Q: The target is a transferase from Enterococcus, possibly a single domain of it, and the binder is an antibody Fv, numbered sequentially along each chain.

Target: MGSSERIKIGNNVFIGMKSRILKGVHIGNNVVIGANSLVNKDVSDDCVVAGNLAKVIMSLDEYYKKINNMKNP

Starting design: VH: QVQLVQSGAEVKKPGASVKVSCKASGYTITNYPMNWMRQAPGQGLEWMGWIHQKYSEITYADKFQGRVTFTLDTSISTAYMELSRLRSDDTAVYYCARHVMTADGYYLDKWGQGTLVTVSS VL: DVVMTQSPLSLPVTLGQPASISCRSSQSVLFEGVGTLLHWYLQKPGQSPQLLIYLVSNRYWGVPDRFSGSGSGTDFTLKISRVEAEDVGVYYCMQDLYTPSTFGQGTKLEIK

Predicted starting complex, target first:
Amino acid sequence: MGSSERIKIGNNVFIGMKSRILKGVHIGNNVVIGANSLVNKDVSDDCVVAGNLAKVIMSLDEYYKKINNMKNP
Amino acid sequence: QVQLVQSGAEVKKPGASVKVSCKASGYTITNYPMNWMRQAPGQGLEWMGWIHQKYSEITYADKFQGRVTFTLDTSISTAYMELSRLRSDDTAVYYCARHVMTADGYYLDKWGQGTLVTVSS
Amino acid sequence: DVVMTQSPLSLPVTLGQPASISCRSSQSVLFEGVGTLLHWYLQKPGQSPQLLIYLVSNRYWGVPDRFSGSGSGTDFTLKISRVEAEDVGVYYCMQDLYTPSTFGQGTKLEIK
């Protein structure tokens, strides 16, 4: 278990289609990773990341507010 | 009431460093990414990177990696961009800009007034 | 990097007439759940850029309704229904999903 290449993923993590997480990256809890993302850095708890290279897009709470608004316009 | 006020124009010699400040008022600076852009005379806009303290995220565009450093001093609500080993083609107006990241909007909404950095022999 | 291509680069317009600026991205900048991360900025002479349109078609606060944005996929358009003197400046589209964020070359709007 001494490989620095491990990916560590917390609880309640959604990973969008065609996304890649590089070796050694740690993903926190309550995270959404958007589709087609390349995650090359650790990701903090409670956020949404996307892009290549991935960046924080918004907090998870704001993202859920946005999705709910789209469903109930 | 959100304002970003940048430090004044600077003249530098090649090889020197410059540190541009961006003082924020009207919001909590750590809750929104601070972006840095530049614009060479008569040219378009170029993104240099951002700092988002809430998530401990700093990203530099590859072109500037190794020469640029972003910092925050939260006690005075001020962001800094330092560019080292200056060259004549670093002559530009440098901008800070706040990025909004909410359910209601995702965009750069407020920009500083710009800081002209001139690099000449 | 995502390349943002604007056309035209120079746009002389008669006051009161419509104007249209095209922007094309080299790939989709859609993030599902949030939208297409494509924005428009105006840089008036001697000023810093100001936000006009975000997420393709949403007008920022205080932007007159003669400005509208549209598009899908990789093709986007900014329209000004009736150009006014205060609309002079350089217009930039920006993609805000992929690192580095990138801007189009700019479209200089002038009154002829």
């Amino acid at each position: 278990m001494g490989s620095s290449e491990r990916i560590k993923i917390g609880n309640n993590v959604f990973i969008g289609m065609k996304s890649r997480i590089l070796k050694g990256v740690h993903i926190g809890n309550n995270v959404v990773i958007g589709a087609n993302s390349l995650v090359n850095k650790d990701v903090s708890d409670d956020c949404v990341v996307a892009g290549n290279l991935a960046k924080v897009i918004m907090s998870l709470d704001e993202y859920y507010k946005k999705i709910n608004n789209m469903k109930n316009p | 009431q959100v304002q970003l006020v940048q430090s004044g124009a600077e003249v530098k010699k090649p090889g020197a460093s410059v540190k541009v400040s961006c003082k924020a008022s009207g919001y909590t600076i750590t809750n929104y990414p601070m972006n840095w852009m530049r614009q060479a005379p008569g040219q378009g806009l170029e993104w240099m990177g951002w700092i988002h303290q809430k998530y401990s995220e700093i990203t530099y565009a590859d072109k500037f990696q190794g020469r640029v450093t972003f910092t925050l001093d939260t006690s005075i609500s001020t962001a800094y961009m330092e560019l080292s080993r200056l060259r004549s083609d670093d002559t530009a107006v440098y901008y800070c800009a706040r990025h909004v990241m909410t359910a209601d909007g995702y965009y750069l909404d407020k920009w500083g007034q710009g800081t002209l950095v001139t690099v000449s022999s | 990097d995502v390349v943002m291509t604007q056309s035209p680069l120079s746009l002389p317009v008669t006051l009161g007439q419509p104007a249209s600026i095209s922007c094309r991205s080299s790939q989709s900048v859609l993030f599902e759940g949030v939208g297409t991360l494509l924005h428009w900025y105006l840089q008036k002479p001697g000023q810093s850029p100001q936000l006009l349109i975000y997420l393709v078609s949403n007008r920022y606060w205080g932007v007159p309704d003669r400005f509208s944005g549209s598009g899908s996929g990789t093709d986007f358009t900014l329209k000004i229904s009736r150009v006014e003197a205060e609309d002079v400046g350089v217009y930039y589209c920006m993609q805000d999903l992929y690192t580095p964020s990138t801007f189009g070359q700019g479209t200089k709007l002038e009154i002829k």

All structures here, and all gains, losses and ties in binding, are computed rather than measured.

The first design changes light phenylalanine 31, which rests against target Gly34, Val48, Ala50, Ile57 and Tyr63, to tyrosine. Would that be worth keeping?

A: No, predicted binding declines sharply, and the binder cannot be placed with confidence. Tyrosine adds only a hydroxyl, so this largely nonpolar pocket probably lacks either room or a hydrogen-bond partner for it.

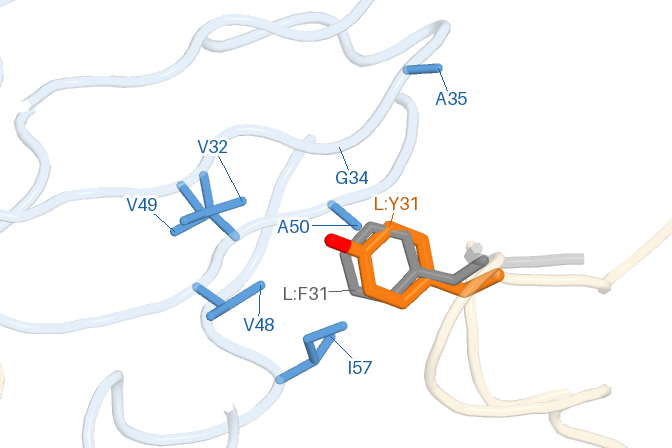
Light phenylalanine 31 to tyrosine near target Val48, Ala50 and Ile57, with the old side chain gray, the new one orange and target residues blue. These views use one predicted model apiece and draw its polar contacts as dashes; the description keeps to bonds found in a majority of the models.

Q: Heavy methionine 101 lies against target Ile57 and Met58. What does changing it to isoleucine do to the interaction?

A: Nothing notable; the modelled interaction holds. Isoleucine touches the same residues, so one hydrophobic side chain seems to stand in for another. Heavy Ala103 takes over from heavy Thr102 in packing against target Glu62, and light Ser101 gains a hydrogen bond to target Lys55. The start remains the best design so far.

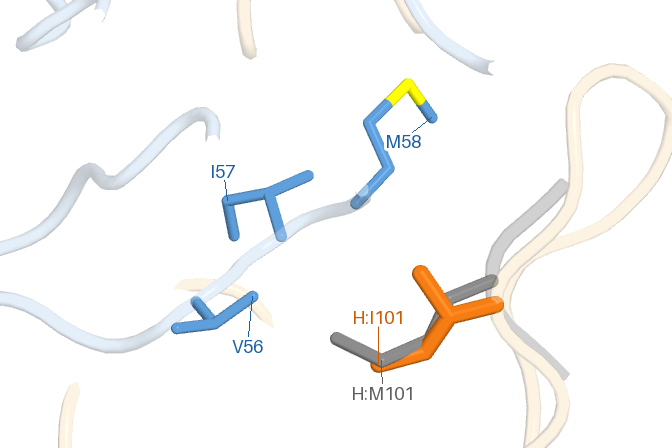
Heavy methionine 101 to isoleucine, beside target Val56, Ile57 and Met58.

Q: How would you rate heavy methionine 101 to serine, at that same contact with target Ile57 and Met58?

A: Beneficial, the predictions say, and this becomes the best design so far. Serine still touches target Met58 and hydrogen-bonds to the backbone of target Ile57, while heavy His52 gains contact with target Val56. The hydroxyl probably satisfies an exposed backbone group on this strand, which neither hydrophobic side chain does.

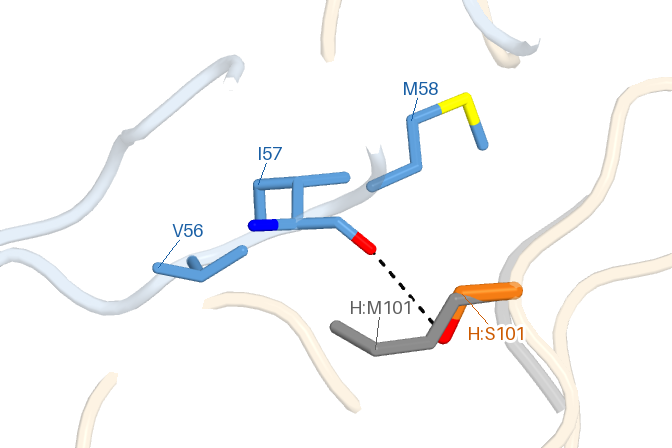
Heavy methionine 101 to serine, beside target Val56, Ile57 and Met58.

Q: Heavy glutamate 57 lies along target Lys55 and hydrogen-bonds to the backbone of target Val56. Can a change to isoleucine be regarded as beneficial?

A: No, it is predicted to be highly detrimental, with no reliable bound arrangement. Isoleucine's side chain can neither accept that hydrogen bond nor complement the lysine's charge, and either loss could matter.

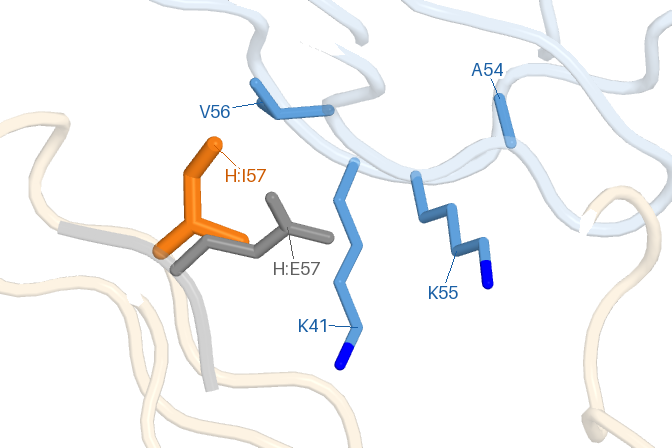
Heavy glutamate 57 to isoleucine, with target Lys41, Lys55 and Val56.

Q: Light phenylalanine 31 now touches target Gly34, Val48, Ala50 and Ile57. If arginine were adopted there, would it be worth keeping?

A: No, expected binding falls steeply, and the binder's placement becomes uncertain. Burying a charge among nonpolar residues is probably costly. Together with the tyrosine result, this suggests a pocket that rejects polar groups.

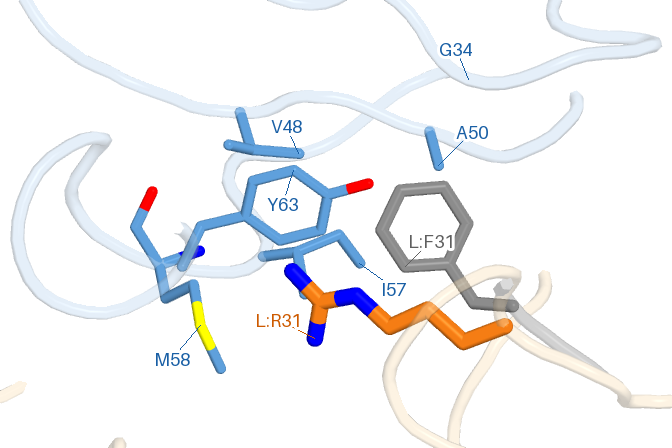
Light phenylalanine 31 to arginine, overlaid on the earlier pose near target Val48, Ala50 and Ile57.

Q: Say what heavy glutamate 57 to leucine does to the interaction, given the glutamate's contacts with target Lys55 and the Val56 backbone.

A: It greatly loosens the predicted interaction, leaving no trustworthy model of the complex. Leucine branches differently from isoleucine yet also fares badly, which points to the missing carboxylate more than to shape.

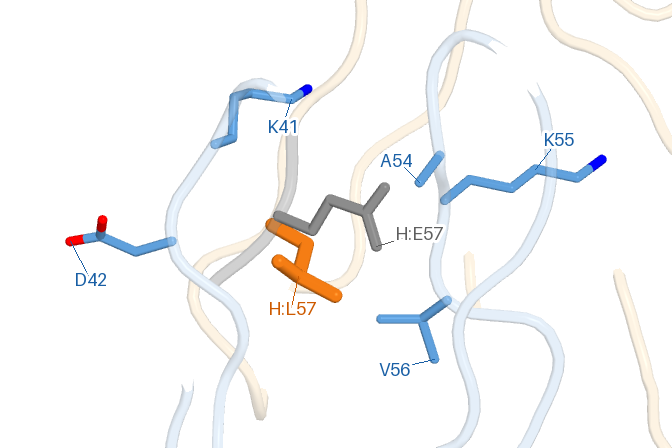
Heavy glutamate 57 to leucine, overlaid on the earlier pose near target Lys55 and Val56.

Q: Consider heavy isoleucine 58 to serine, heavy threonine 102 to histidine and light leucine 97 to aspartate. The isoleucine's backbone hydrogen-bonds to target Lys41, the threonine touches target Glu62, and the leucine grazes target Ala50, Gly51, Lys55 and Ile57. How does the combination rate?

A: Most likely very harmful: computed binding is far worse, and no dependable structure emerges. Aspartate near the target's nonpolar Ala50 and Ile57 is a plausible cause, but the three effects cannot be separated.

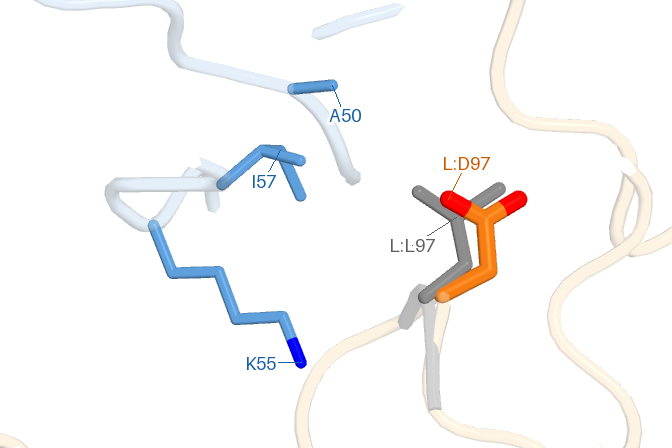
Light leucine 97 to aspartate, overlaid on the earlier pose near target Ala50, Lys55 and Ile57.

Q: Heavy tyrosine 106 leans on target Ile57. Can changing it to tryptophan be considered beneficial for engagement?

A: No, it is strongly detrimental in the prediction, which settles on no clear binding position. The larger double ring may fit poorly against this strand.

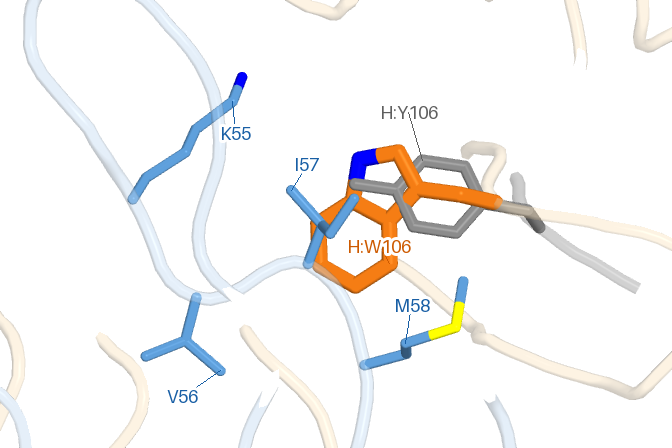
Heavy tyrosine 106 to tryptophan, alongside target Lys55 through Met58.

Q: Another design combines heavy histidine 52 to phenylalanine, light leucine 37 to phenylalanine and light tyrosine 98 to lysine. The histidine touches target Val56, the leucine has no steady target contact, and the tyrosine touches target Gly51. Are these worth keeping?

A: Yes, predicted binding improves, and all three join heavy Ser101 in the best design so far. Heavy Phe52 stays against target Val56, light Phe37 reaches target Ile57, and light Lys98 only brushes target Asn52. Light Val34 loses contact with target Met58 and Lys66, and light Asp96 loses its salt bridge to target Lys55. Better hydrophobic coverage of the strand may outweigh those losses, though no single substitution can take the credit.

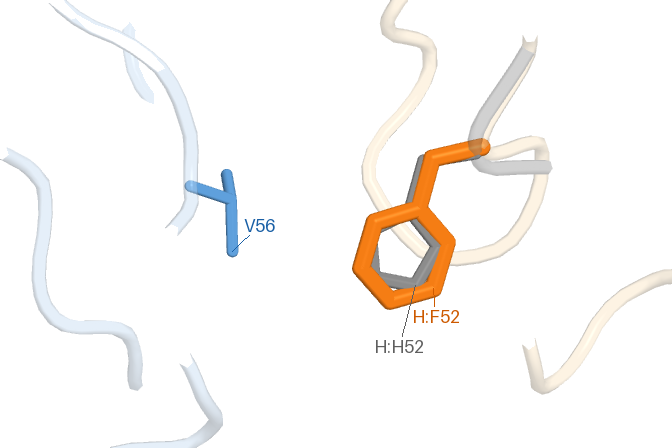
Heavy histidine 52 to phenylalanine, beside target Val56.

Q: In this background, heavy tyrosine 106 still leans on target Ile57. What does changing it to tryptophan do here?

A: It loosens the modelled interaction, though less drastically than before. Tryptophan keeps the contact with target Ile57, and light Val34 regains target Lys66, so the contacts do not explain the decline.

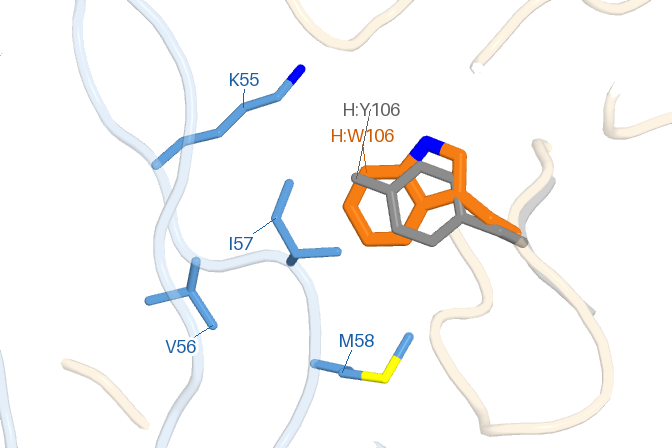
Heavy tyrosine 106 to tryptophan, with target Val56, Ile57 and Met58.

Q: Rate heavy tryptophan 50 to tyrosine, light aspartate 96 to glutamine and light threonine 99 to phenylalanine together. The tryptophan rests on target Lys55, the aspartate's backbone hydrogen-bonds to that lysine, and the threonine hydrogen-bonds to the backbone of target Leu53.

A: Severely harmful, by the predictions, with no credible docking. The set shrinks a ring and removes a negative charge beside target Lys55, and also removes the threonine's hydroxyl. Any of these could be responsible.

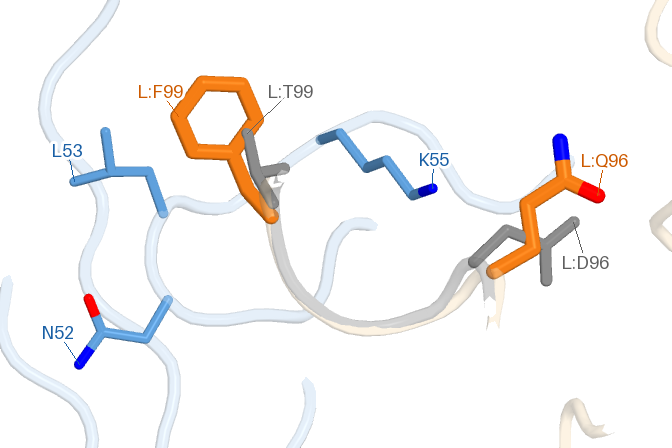
Light threonine 99 to phenylalanine and light aspartate 96 to glutamine, overlaid on the earlier pose near target Asn52, Leu53 and Lys55.

Q: Take heavy asparagine 31 to aspartate, heavy serine 101 to methionine and light glycine 33 to aspartate. The asparagine has no stable target contact, the serine bonds to the target's Ile57 backbone and touches its Met58, and the glycine skims target Lys66 and Met70. Can this set be regarded as beneficial?

A: No, it is computed to be inconsequential and is not carried forward. Heavy Asp31 finds no steady partner, and heavy Met101 trades the hydrogen bond for packing. Light Asp33 touches and hydrogen-bonds to target Tyr63, while light Val34 shifts from target Tyr63 to Met58. Since serine alone outperforms methionine, the new bond may be offsetting the lost one.

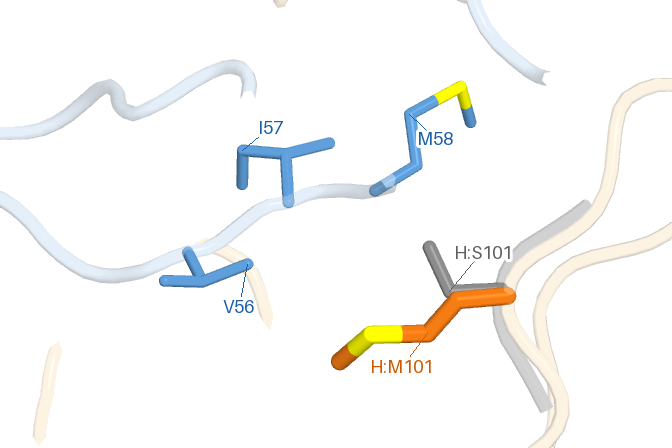
Heavy serine 101 to methionine, beside target Val56, Ile57 and Met58.

Q: If heavy glutamate 57, still against target Lys55 and bonded to the target's Val56 backbone, became threonine, would that be worth keeping?

A: No, predicted binding drops a long way, and the complex has no well-defined arrangement. Threonine is polar but short and uncharged. Taken with isoleucine and leucine, it suggests that this position needs glutamate's reach, its charge or both.

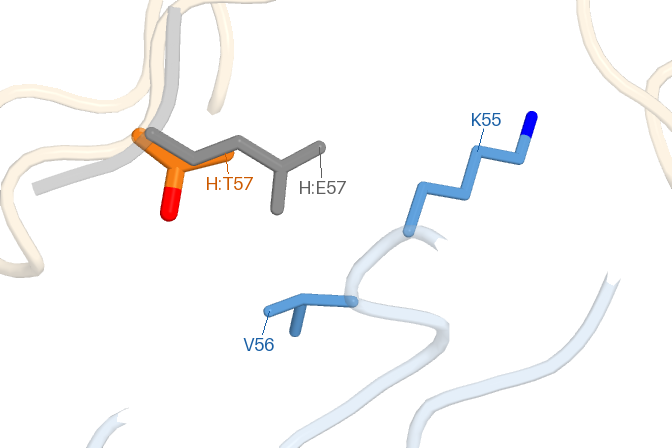
Heavy glutamate 57 to threonine, overlaid on the earlier pose near target Lys55 and Val56.

Q: What does heavy tyrosine 106 to isoleucine, at the contact with target Ile57, do to the interaction?

A: It is expected to loosen it severely, and the binder has no convincing placement. A short branched side chain probably cannot replace the flat ring. With tryptophan also disfavored, the space appears suited to tyrosine's size and shape.

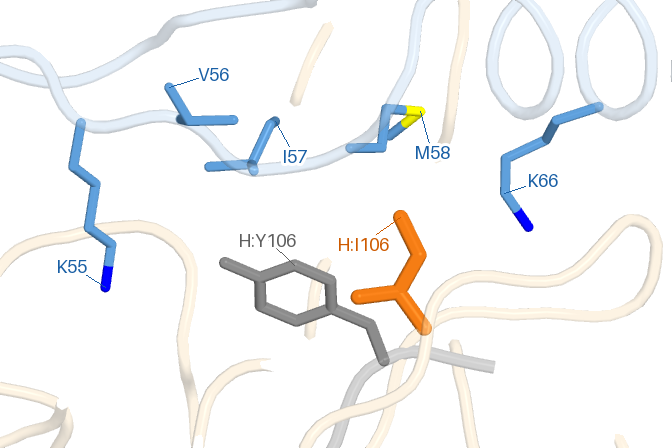
Heavy tyrosine 106 to isoleucine, with target Ile57, Met58 and Lys66.

Q: Light valine 34 sits against target Tyr63. How would you rate a change to aspartate?

A: Most likely very harmful, as the calculation gives far weaker binding and no reliable pose. Although target Lys66 is nearby, a carboxylate would probably lose water next to target Ile57, Met58 and Tyr63 without enough compensation.

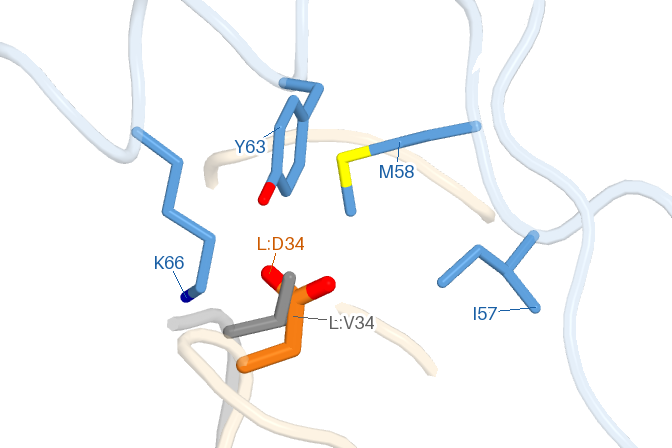
Light valine 34 to aspartate, near target Ile57, Met58, Tyr63 and Lys66.

Q: Light threonine 99 hydrogen-bonds to the backbone of target Leu53. Can changing it to tyrosine be called beneficial?

A: No, it is very detrimental to modelled binding. The ring lies against target Leu53 and Lys55, but the hydrogen bond disappears, and heavy Glu57 loses its contact with target Lys55. Bulk here seems to sacrifice a well-placed hydroxyl and disturb the packing around the lysine.

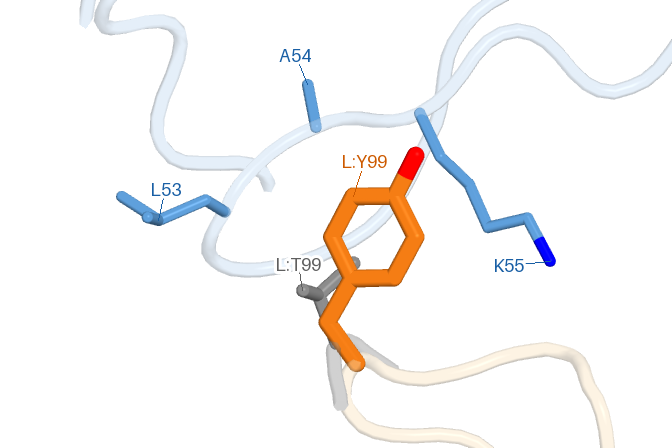
Light threonine 99 to tyrosine, beside target Leu53, Ala54 and Lys55.

Q: Light lysine 98 makes only glancing contact with target Asn52. If histidine were adopted, would it be worth keeping?

A: Yes, predicted binding improves greatly, making this the best design so far. Histidine hydrogen-bonds to the backbone of target Asn52. Its neighbor, light Leu97, now settles against target Ala50 and Gly51 and bonds through its backbone to target Lys55. The compact ring probably anchors this binder loop better than the flexible lysine does.

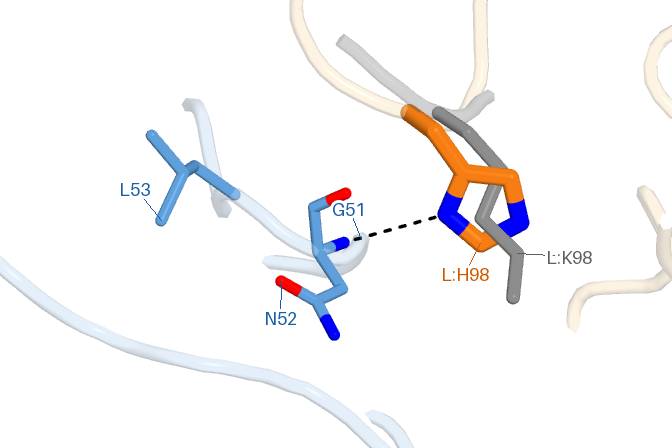
Light lysine 98 to histidine, beside target Gly51, Asn52 and Leu53.

Q: Which design is best overall?

A: That one, with predicted binding far better than the start's. It differs from the start by heavy histidine 52 to phenylalanine, heavy methionine 101 to serine, light leucine 37 to phenylalanine and light tyrosine 98 to histidine, and its interface is modelled with confidence.

Final design: VH: QVQLVQSGAEVKKPGASVKVSCKASGYTITNYPMNWMRQAPGQGLEWMGWIFQKYSEITYADKFQGRVTFTLDTSISTAYMELSRLRSDDTAVYYCARHVSTADGYYLDKWGQGTLVTVSS VL: DVVMTQSPLSLPVTLGQPASISCRSSQSVLFEGVGTFLHWYLQKPGQSPQLLIYLVSNRYWGVPDRFSGSGSGTDFTLKISRVEAEDVGVYYCMQDLHTPSTFGQGTKLEIK

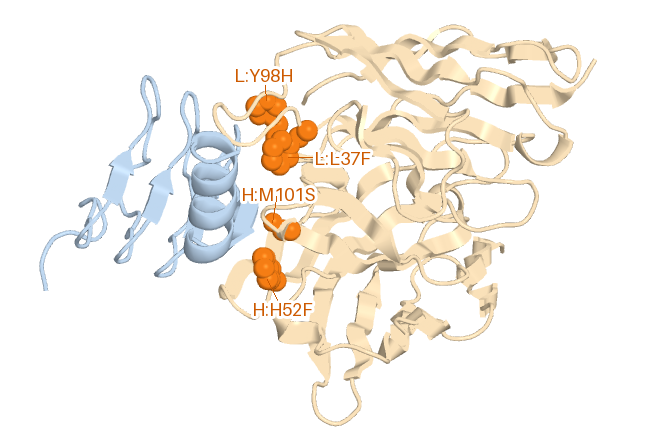
The whole final complex, with the target pale blue, the binder pale orange and side chains that differ from the start as orange spheres.

Q: What does this target want from a binder?

A: The predictions favor hydrogen bonds to the target's backbone along the loop and strand from Asn52 to Ile57. Light His98, light Thr99, heavy Glu57 and heavy Ser101 supply them, to target Asn52, Leu53, Val56 and Ile57 respectively, and each appears to need a polar group at a suitable reach.

Around those bonds, they favor closely fitted hydrophobic and aromatic side chains: light Phe31 among target Val48, Ala50 and Ile57, heavy Tyr106 on target Ile57, and light Val34 on target Tyr63. Heavy Phe52, light Phe37 and heavy Trp50 cover target Val56, Ile57 and Lys55, though their support comes only from combined substitutions.

They disfavor polar additions at light 31, a negative charge at light 34, hydrophobic or short replacements at heavy 57, a large ring at light 99, and either a bigger ring or a branched side chain at heavy 106.